# Minibinder design review: a MarR family regulator

The target is a MarR family transcriptional regulator from Methanobacteriales, possibly one domain of it.

Target sequence: MDKELLIQVTEEMYLLFPLFKNKLFKHKKSLKHNSMPHSYFHVLKVLKKRGPLPMSEIGRKVCISKSNMTSLIDKLVQNGLTERIPDQNDRRVINIALTEKGNQLIEDWHSHSNQQIMKKLSSISDEDMETLHKSLKNIRTILNKMDES

Starting binder: DSEPEKLLKAMIKKLKKKKKKFEKKKKKTSDKTDKRQYQRLINLAKMRIKALEKAVKLVKKSDDEDEIMDIYMDASEDFKFHMSMLDSMDSFIN

Here is the predicted structure of the unmutated complex.
Amino acid sequence: MDKELLIQVTEEMYLLFPLFKNKLFKHKKSLKHNSMPHSYFHVLKVLKKRGPLPMSEIGRKVCISKSNMTSLIDKLVQNGLTERIPDQNDRRVINIALTEKGNQLIEDWHSHSNQQIMKKLSSISDEDMETLHKSLKNIRTILNKMDES
Amino acid sequence: DSEPEKLLKAMIKKLKKKKKKFEKKKKKTSDKTDKRQYQRLINLAKMRIKALEKAVKLVKKSDDEDEIMDIYMDASEDFKFHMSMLDSMDSFIN
């Protein structure tokens, strides 16, 4: 194994990951569709991925103080985006869960985000797009070989 | 200092310690290939430190708690990912 090449490839992956995130997937101020605060989105995203959770668990994942988390959850409930439900195994534990409205809002956000990604990609030249497509396809092919071993 | 600011500064401190470790390893080795690899790790650490310093400045300027949380969470995810990978790359150099 060429140790220098391994380090070089690893370095390139480090440089590439933040560029993807910041250039294509992170939609800072322009992603204020429906004027939804990012704190709402972070909580809804955690609940979408992990299902119902106690407020303390959500607070740890989004790094918000307990007092601020209570206010945030109250606002989410008031807006019909989340609801408090008893834990199935311990009726004294109260979980926060997505409502259908909350789930729909997260899906609308993803759809809008995907449209923004496509807009950003449409601004690069046809030559660069073809190069990007080939490069991404090569990366995918190589990574799939790793899963086969 | 706010809680997000304190946490970001702690991340900077950890990266500076890591960079210093790589600088010492670079001086210790006589292998030219190993020197180049440690310089790569030094440069990666420098890039992450600069990004975190920018995040600290943005947090200090902001009055918007949602903006502060977004800056912090983004920086924290990047820090965890890159710290783990710097450690892995270091172990490969020997």

All structures and binding changes here are computed predictions rather than measurements.

## 1. Mutant H82K

Swapped into the starting binder, the first reference, H82K impaired predicted binding and was dropped. Binder H82, on helix 3, had rested against target Y14 and P18. Losing its ring may have mattered, but the mutant could not be placed reliably on the target.

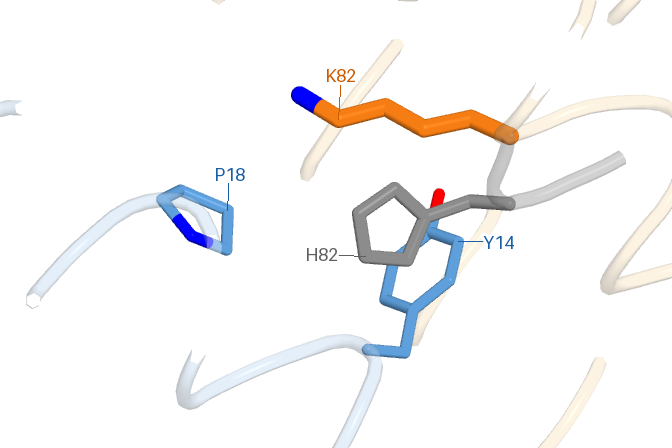
H82K beside target Y14 and P18, with the old side chain gray, the new one orange and target residues blue. Dashes in these pictures mark polar contacts in a single prediction; the text follows the consensus of the predictions, so the two can differ.

## 2. Mutant D66N+E67Q+D74F

The binder with D66N+E67Q+D74F was expected to bind less avidly than the reference and was set aside. Binder D66 had touched target P37, and binder D74 had formed salt bridges with target K21 and K26. Removing acids near these lysines was a plausible cost, though the mutant's placement was uncertain.

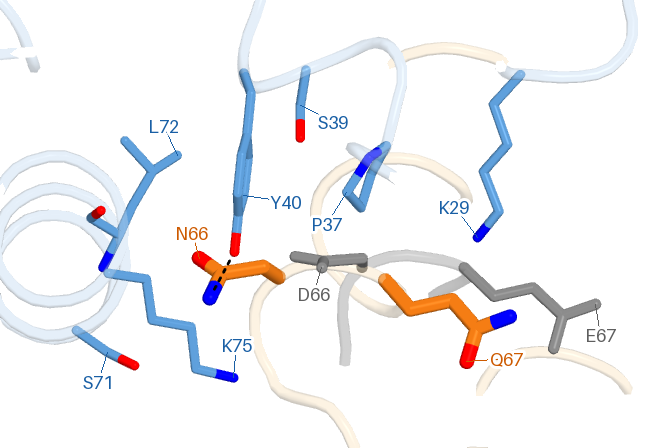
D66N and E67Q near target K29, P37 and S39.

## 3. Mutant D70S

D70S had essentially no effect on predicted binding, so the reference stayed. Serine touched target H38 as aspartate had, suggesting that this helix 3 position did not need a charge.

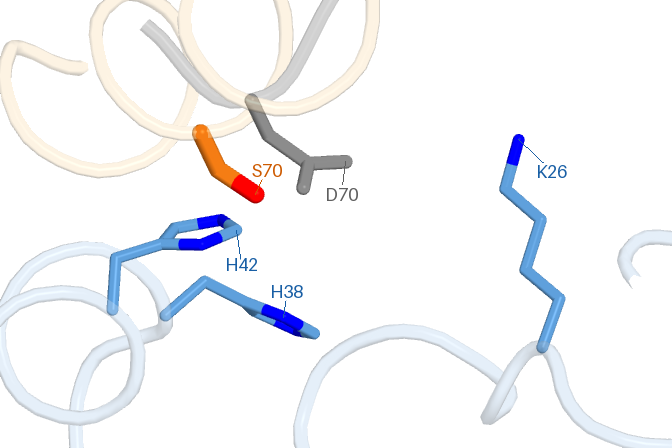
D70S with target K26, H38 and H42.

## 4. Mutant M73Q+F81L+M89H

The M73Q+F81L+M89H mutant was predicted to bind less strongly than the reference and was discarded. On helix 3, M73 had met target H42 and V62, F81 target Y14 and F17, and M89 target I7, T10 and E11. Smaller or more polar replacements may have suited these largely nonpolar contacts poorly, but no dependable complex emerged.

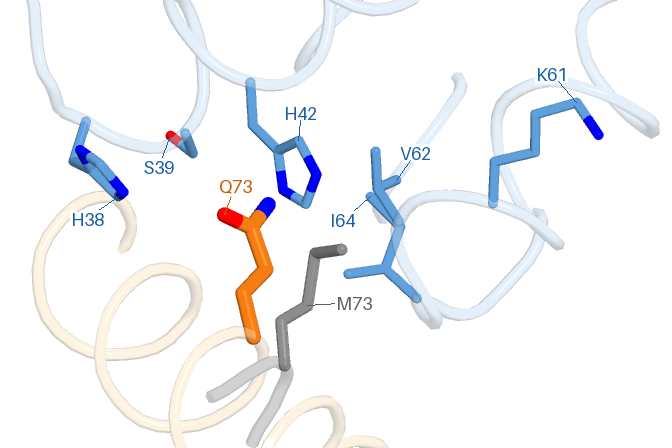
M73Q among target H38, H42, V62 and I64.

## 5. Mutant Q37L

With Q37L applied, modelled binding strengthened, and the mutant became the reference. On helix 2, leucine kept glutamine's contacts with target E4 and I7 and added target K3. A nonpolar side chain probably fitted better against the isoleucine and the aliphatic stems of its charged neighbors. Binder D34 also gained a salt bridge to target K3, and binder D70 a hydrogen bond to target H42.

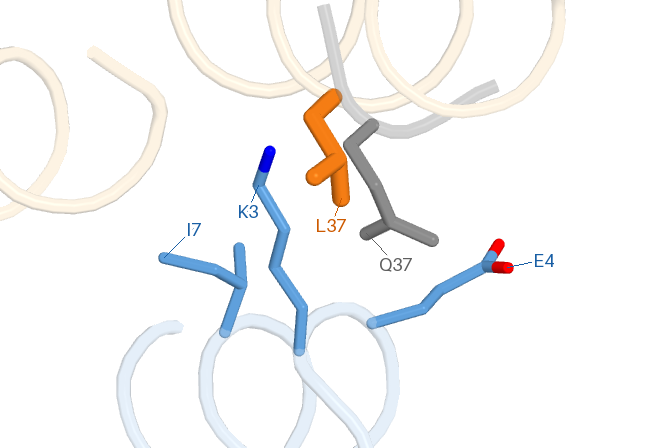
Q37L with target K3, E4 and I7.

## 6. Mutant K80R

Introduced into the reference, K80R left predicted binding about the same and was not adopted. Binder K80 had made no consistent contact. Arginine reached from helix 3 to target C63, evidently to little benefit.

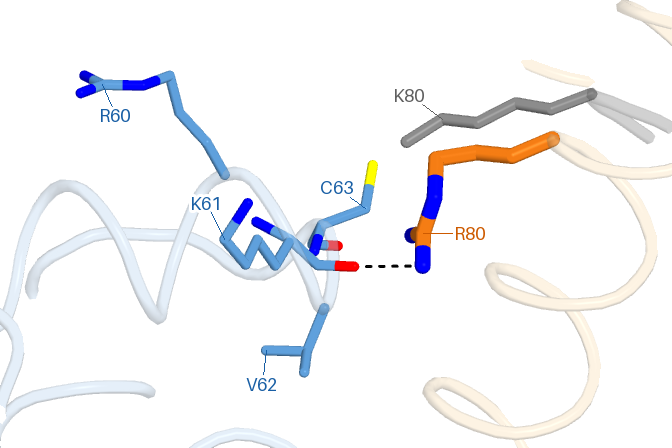
K80R near target R60, K61, V62 and C63.

## 7. Mutant T33S+M73Y+L86F+I93M

The binder carrying T33S+M73Y+L86F+I93M was expected to bind less avidly than the reference and was dropped. Binder M73 had lain against target H42 and V62, while binder I93 had met target K3 through both packing and a backbone hydrogen bond. Without a trustworthy model of the complex, the loss could not be traced to any edit.

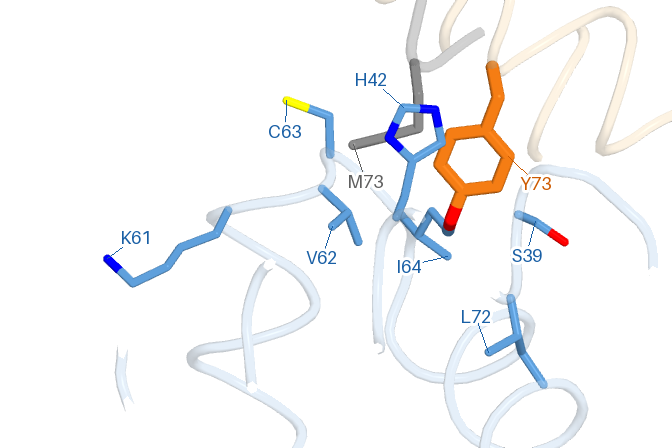
M73Y among target S39, H42, V62 and I64.

## 8. Mutant Y72Q+M73F+H82R+N94Q

Y72Q+M73F+H82R+N94Q improved predicted binding, and all four edits entered the reference. Binder F73 kept methionine's contacts with target H42 and V62 and added target H38, plausibly because a flat, nonpolar ring suited the histidines and valine. Binder Q72 replaced tyrosine's packing against target C63 with a hydrogen bond to its backbone.

Binder R82 settled against target Y14 and P18, which histidine had only grazed in the reference. Since lysine had fared poorly there, arginine's flat guanidinium group may have mattered more than its charge. Binder Q94 stayed clear of the target, and no edit could be credited alone.

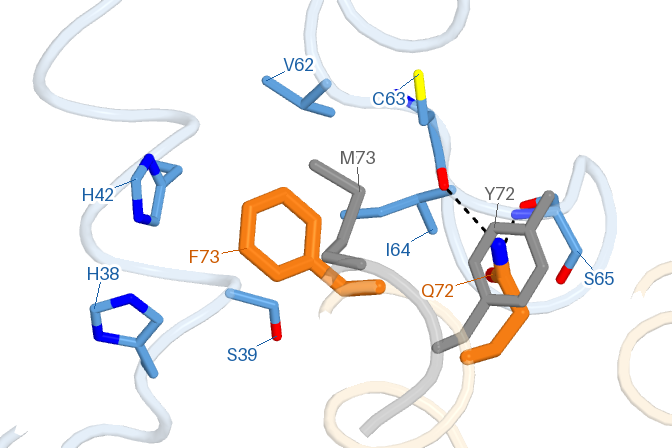
M73F and Y72Q with target H38, H42, V62 and C63.

## 9. Mutant D34W+F73T+M85Y+I93S

The D34W+F73T+M85Y+I93S mutant was predicted to bind far less strongly than the reference and was discarded. Binder T73 held target H42 but lost H38 and V62, and binder S93 lost its hold on target K3 and I7. Binder W34 traded a salt bridge with target K3 for packing against K3 and I7, while binder R36 and L37 lost target E4. Binder Y85 added target E11, apparently too little to offset damage at both ends of the interface.

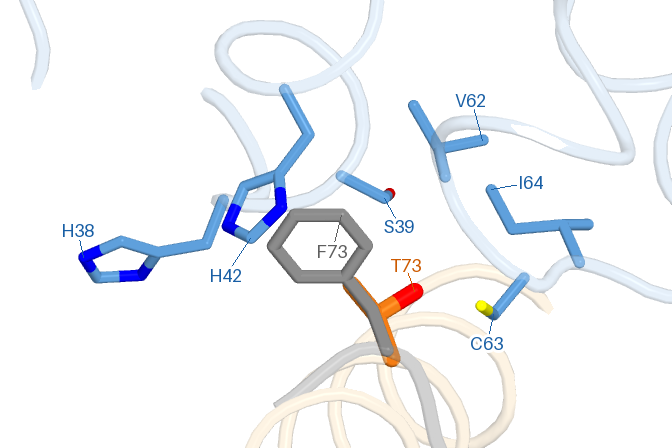
F73T with target H38, H42 and V62.

## 10. Mutant R48A+D70G+S76L

With R48A+D70G+S76L, binding was predicted to strengthen, making this the new reference. Binder L76 made fuller contact with target C63 than serine had, a reasonable nonpolar match. Binder G70 gave up aspartate's hydrogen bonds to target S39, again suggesting that the acid was dispensable. Binder A48, like arginine, only brushed target Y14, but nearby binder L44 gained a backbone hydrogen bond involving that tyrosine, and binder M47 touched target L15. The edits' shares remained unresolved.

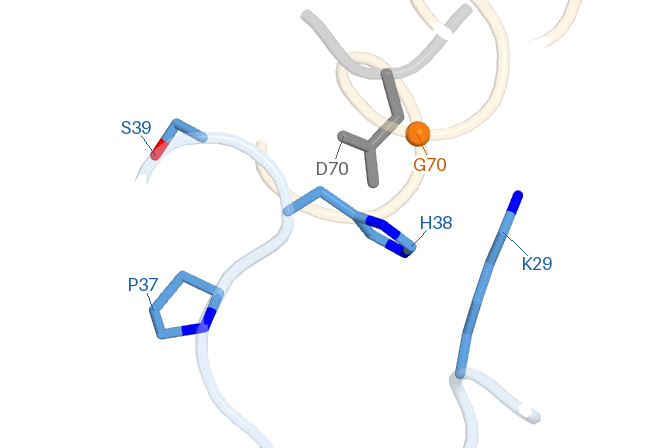
D70G near target P37, H38 and S39.

## 11. Mutant R40Y+L44Y+F73L

Placed in the reference, R40Y+L44Y+F73L severely impaired predicted binding and was dropped. Binder R40 had formed a salt bridge with target E11, and binder L44 had nestled among target E11, Y14 and L15. Binder F73 had spanned target H38, S39, H42, V62 and I64. Lost charge, crowding and a missing ring were all possible causes, as the mutant found no reliable position.

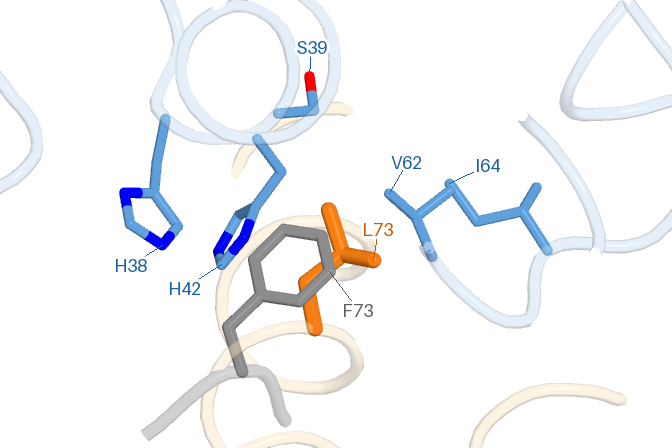
F73L among target H38, S39, H42, V62 and I64.

## 12. Mutant L8T+K32P+F92V

The binder with L8T+K32P+F92V was expected to bind less avidly than the reference and was set aside. Binder V92 kept target L6 and I7 but lacked phenylalanine's reach to K3. Binder D78 also lost its salt bridge to target K21. Binder positions 8 and 32 made no steady contacts, though their edits could have disturbed the helices.

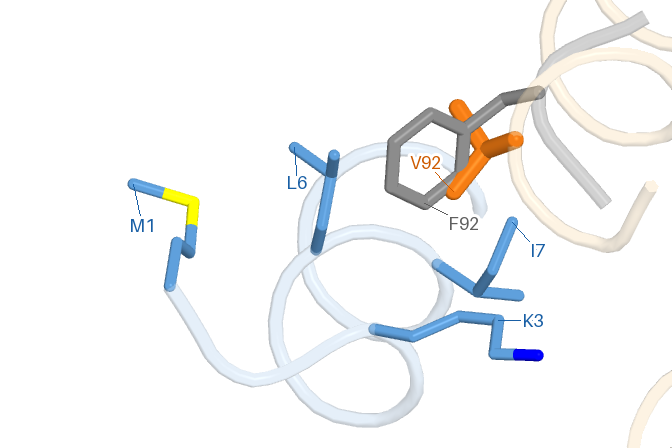
F92V with target M1, K3, L6 and I7.

## 13. Mutant D66E+M85I+F92L

D66E+M85I+F92L weakened predicted binding and was not kept. Binder E66 touched target P37 and S39 but lost aspartate's hydrogen bond to the target H38 backbone, perhaps through its extra length. Binder L92, like valine, missed target K3, while binder I85 kept target Y14 and added T10.

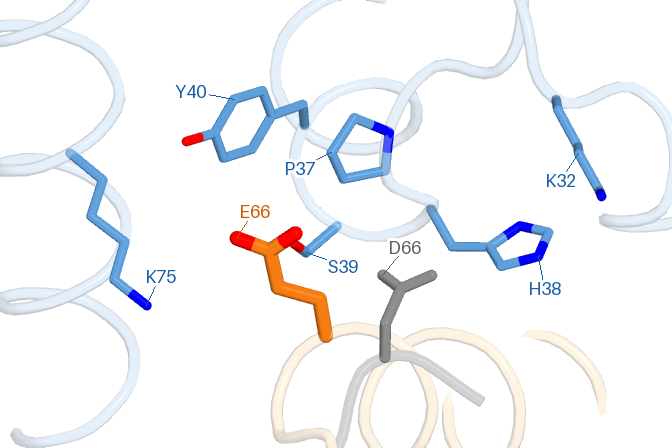
D66E near target P37, H38 and S39.

## 14. Mutant R40A+F73Y+D74S

The R40A+F73Y+D74S mutant was predicted to bind less strongly, leaving the reference unchanged. Binder A40 lost the salt bridge to target E11, and binder S74 hydrogen-bonded to target K21 but lost the bridge to K26. Binder Y73 retained only target H42 and V62, possibly because its hydroxyl fitted poorly.

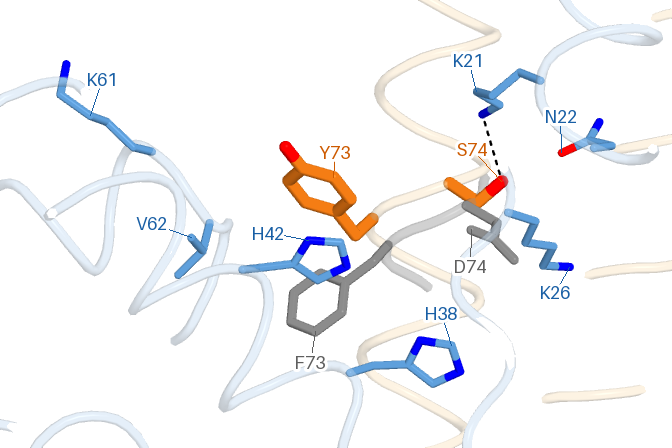
F73Y and D74S with target K21, K26, H42 and V62.

## 15. Mutant T33Y+D66S+M85I

When T33Y+D66S+M85I was applied, modelled binding weakened sharply, and the edits were dropped. Binder S66 kept the hydrogen bond to the target H38 backbone but lost its charge and its packing on that residue. Binder Y33 and I85 kept their predecessors' partners, and binder I93 lost target I7. These modest shifts did not explain so large a loss.

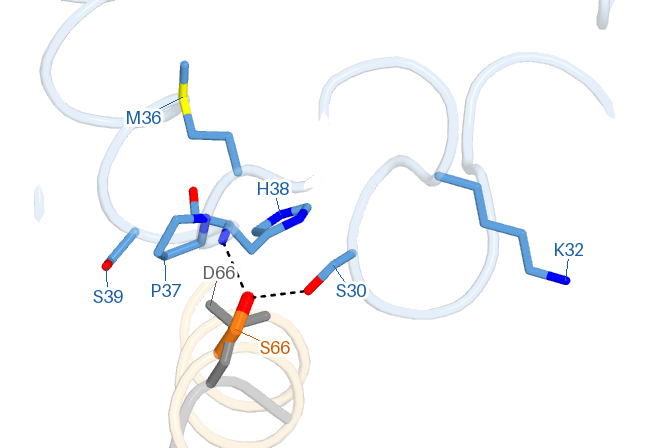
D66S near target P37, H38 and S39.

## 16. Mutant M89V

Swapped into the reference, M89V impaired predicted binding and was not retained. Valine still touched target I7 and T10, so its partners did not explain the result. A short, β-branched residue may have filled the space less well or been less suited to helix 3.

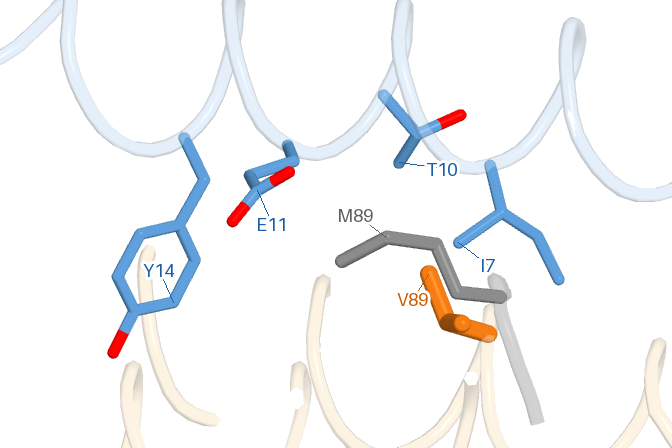
M89V with target I7, T10, E11 and Y14.

## 17. Mutant D64F+D78W+M89W

The binder with D64F+D78W+M89W was expected to bind far less avidly than the reference and was discarded. Tryptophan at binder position 78 removed the acid that had paired with target K21, and at 89 it may have crowded target I7 and T10. Binder D64 lay in a loop without steady contacts. The mutant's placement was too uncertain to confirm either explanation.

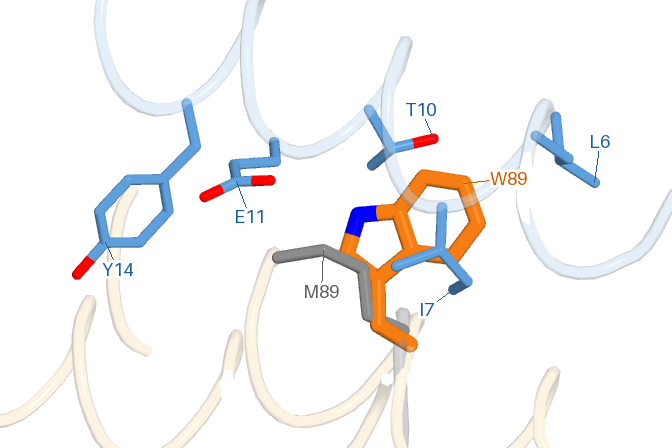
M89W, with the mutant laid onto the reference's pose, near target I7, T10 and Y14.

## 18. Mutant M47V+S62E+K80R

M47V+S62E+K80R improved predicted binding and was carried forward. Where lysine had only skimmed target K61, binder R80 lay against it and hydrogen-bonded to the backbone of target R60 and K61. Binder V47 kept target L15, binder E62 made no steady contact, and binder L76 gained target V62. Since K80R alone had been neutral earlier, any benefit from it may have depended on the other accumulated edits.

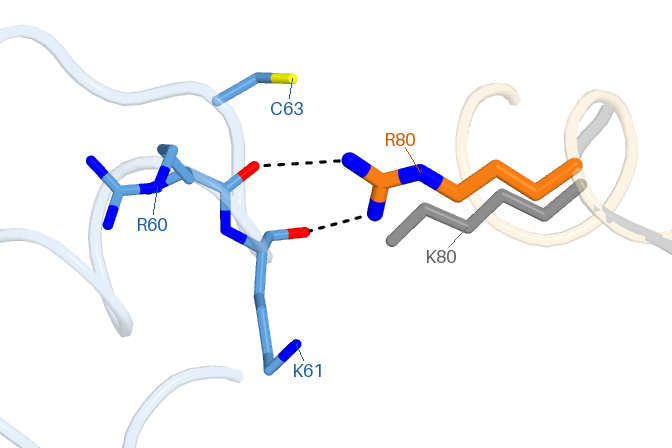
K80R with target R60, K61 and C63.

## Final design and what the predictions favor

Mutant 18 was the best design, with a confidently modelled interface and far stronger predicted binding than the start. It combined the edits of mutants 5, 8, 10 and 18.

Final binder: DSEPEKLLKAMIKKLKKKKKKFEKKKKKTSDKTDKRLYQRLINLAKVAIKALEKAVKLVKKEDDEDEIMGIQFDALEDFRFRMSMLDSMDSFIQ

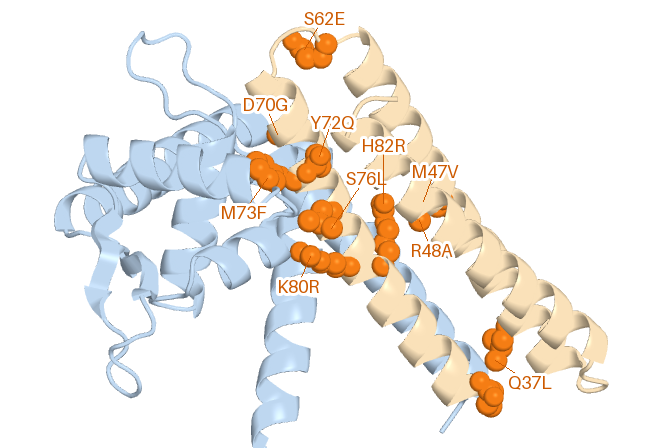
The final complex, with the target pale blue, the binder pale orange and side chains that differ from the start as orange spheres.

Along the target's first helix, the predictions favored nonpolar binder side chains: L37, M89, F92 and I93 around target I7, and L44, F81 and M85 around target Y14, joined there by binder R82. At the other end, they favored binder F73 between target H38, H42, V62 and I64, with binder L76 against target V62 and C63. Binder Q72 and R80 supplied hydrogen bond donors for the nearby target backbone.

Complementary charges bordered these patches. Binder R36 and R40 met target E4 and E11, binder D34 met target K3, and binder D66, E67, D74, E77 and D78 faced target K21, K26, K29 and K45. Binder position 70 tolerated small, uncharged residues.

The predictions argued against removing those paired charges, shrinking F92 or I93, or replacing F73 or M89. Most of these warnings came from combined edits. Only Q37L was isolated as a predicted gain, and only H82K and M89V as predicted losses.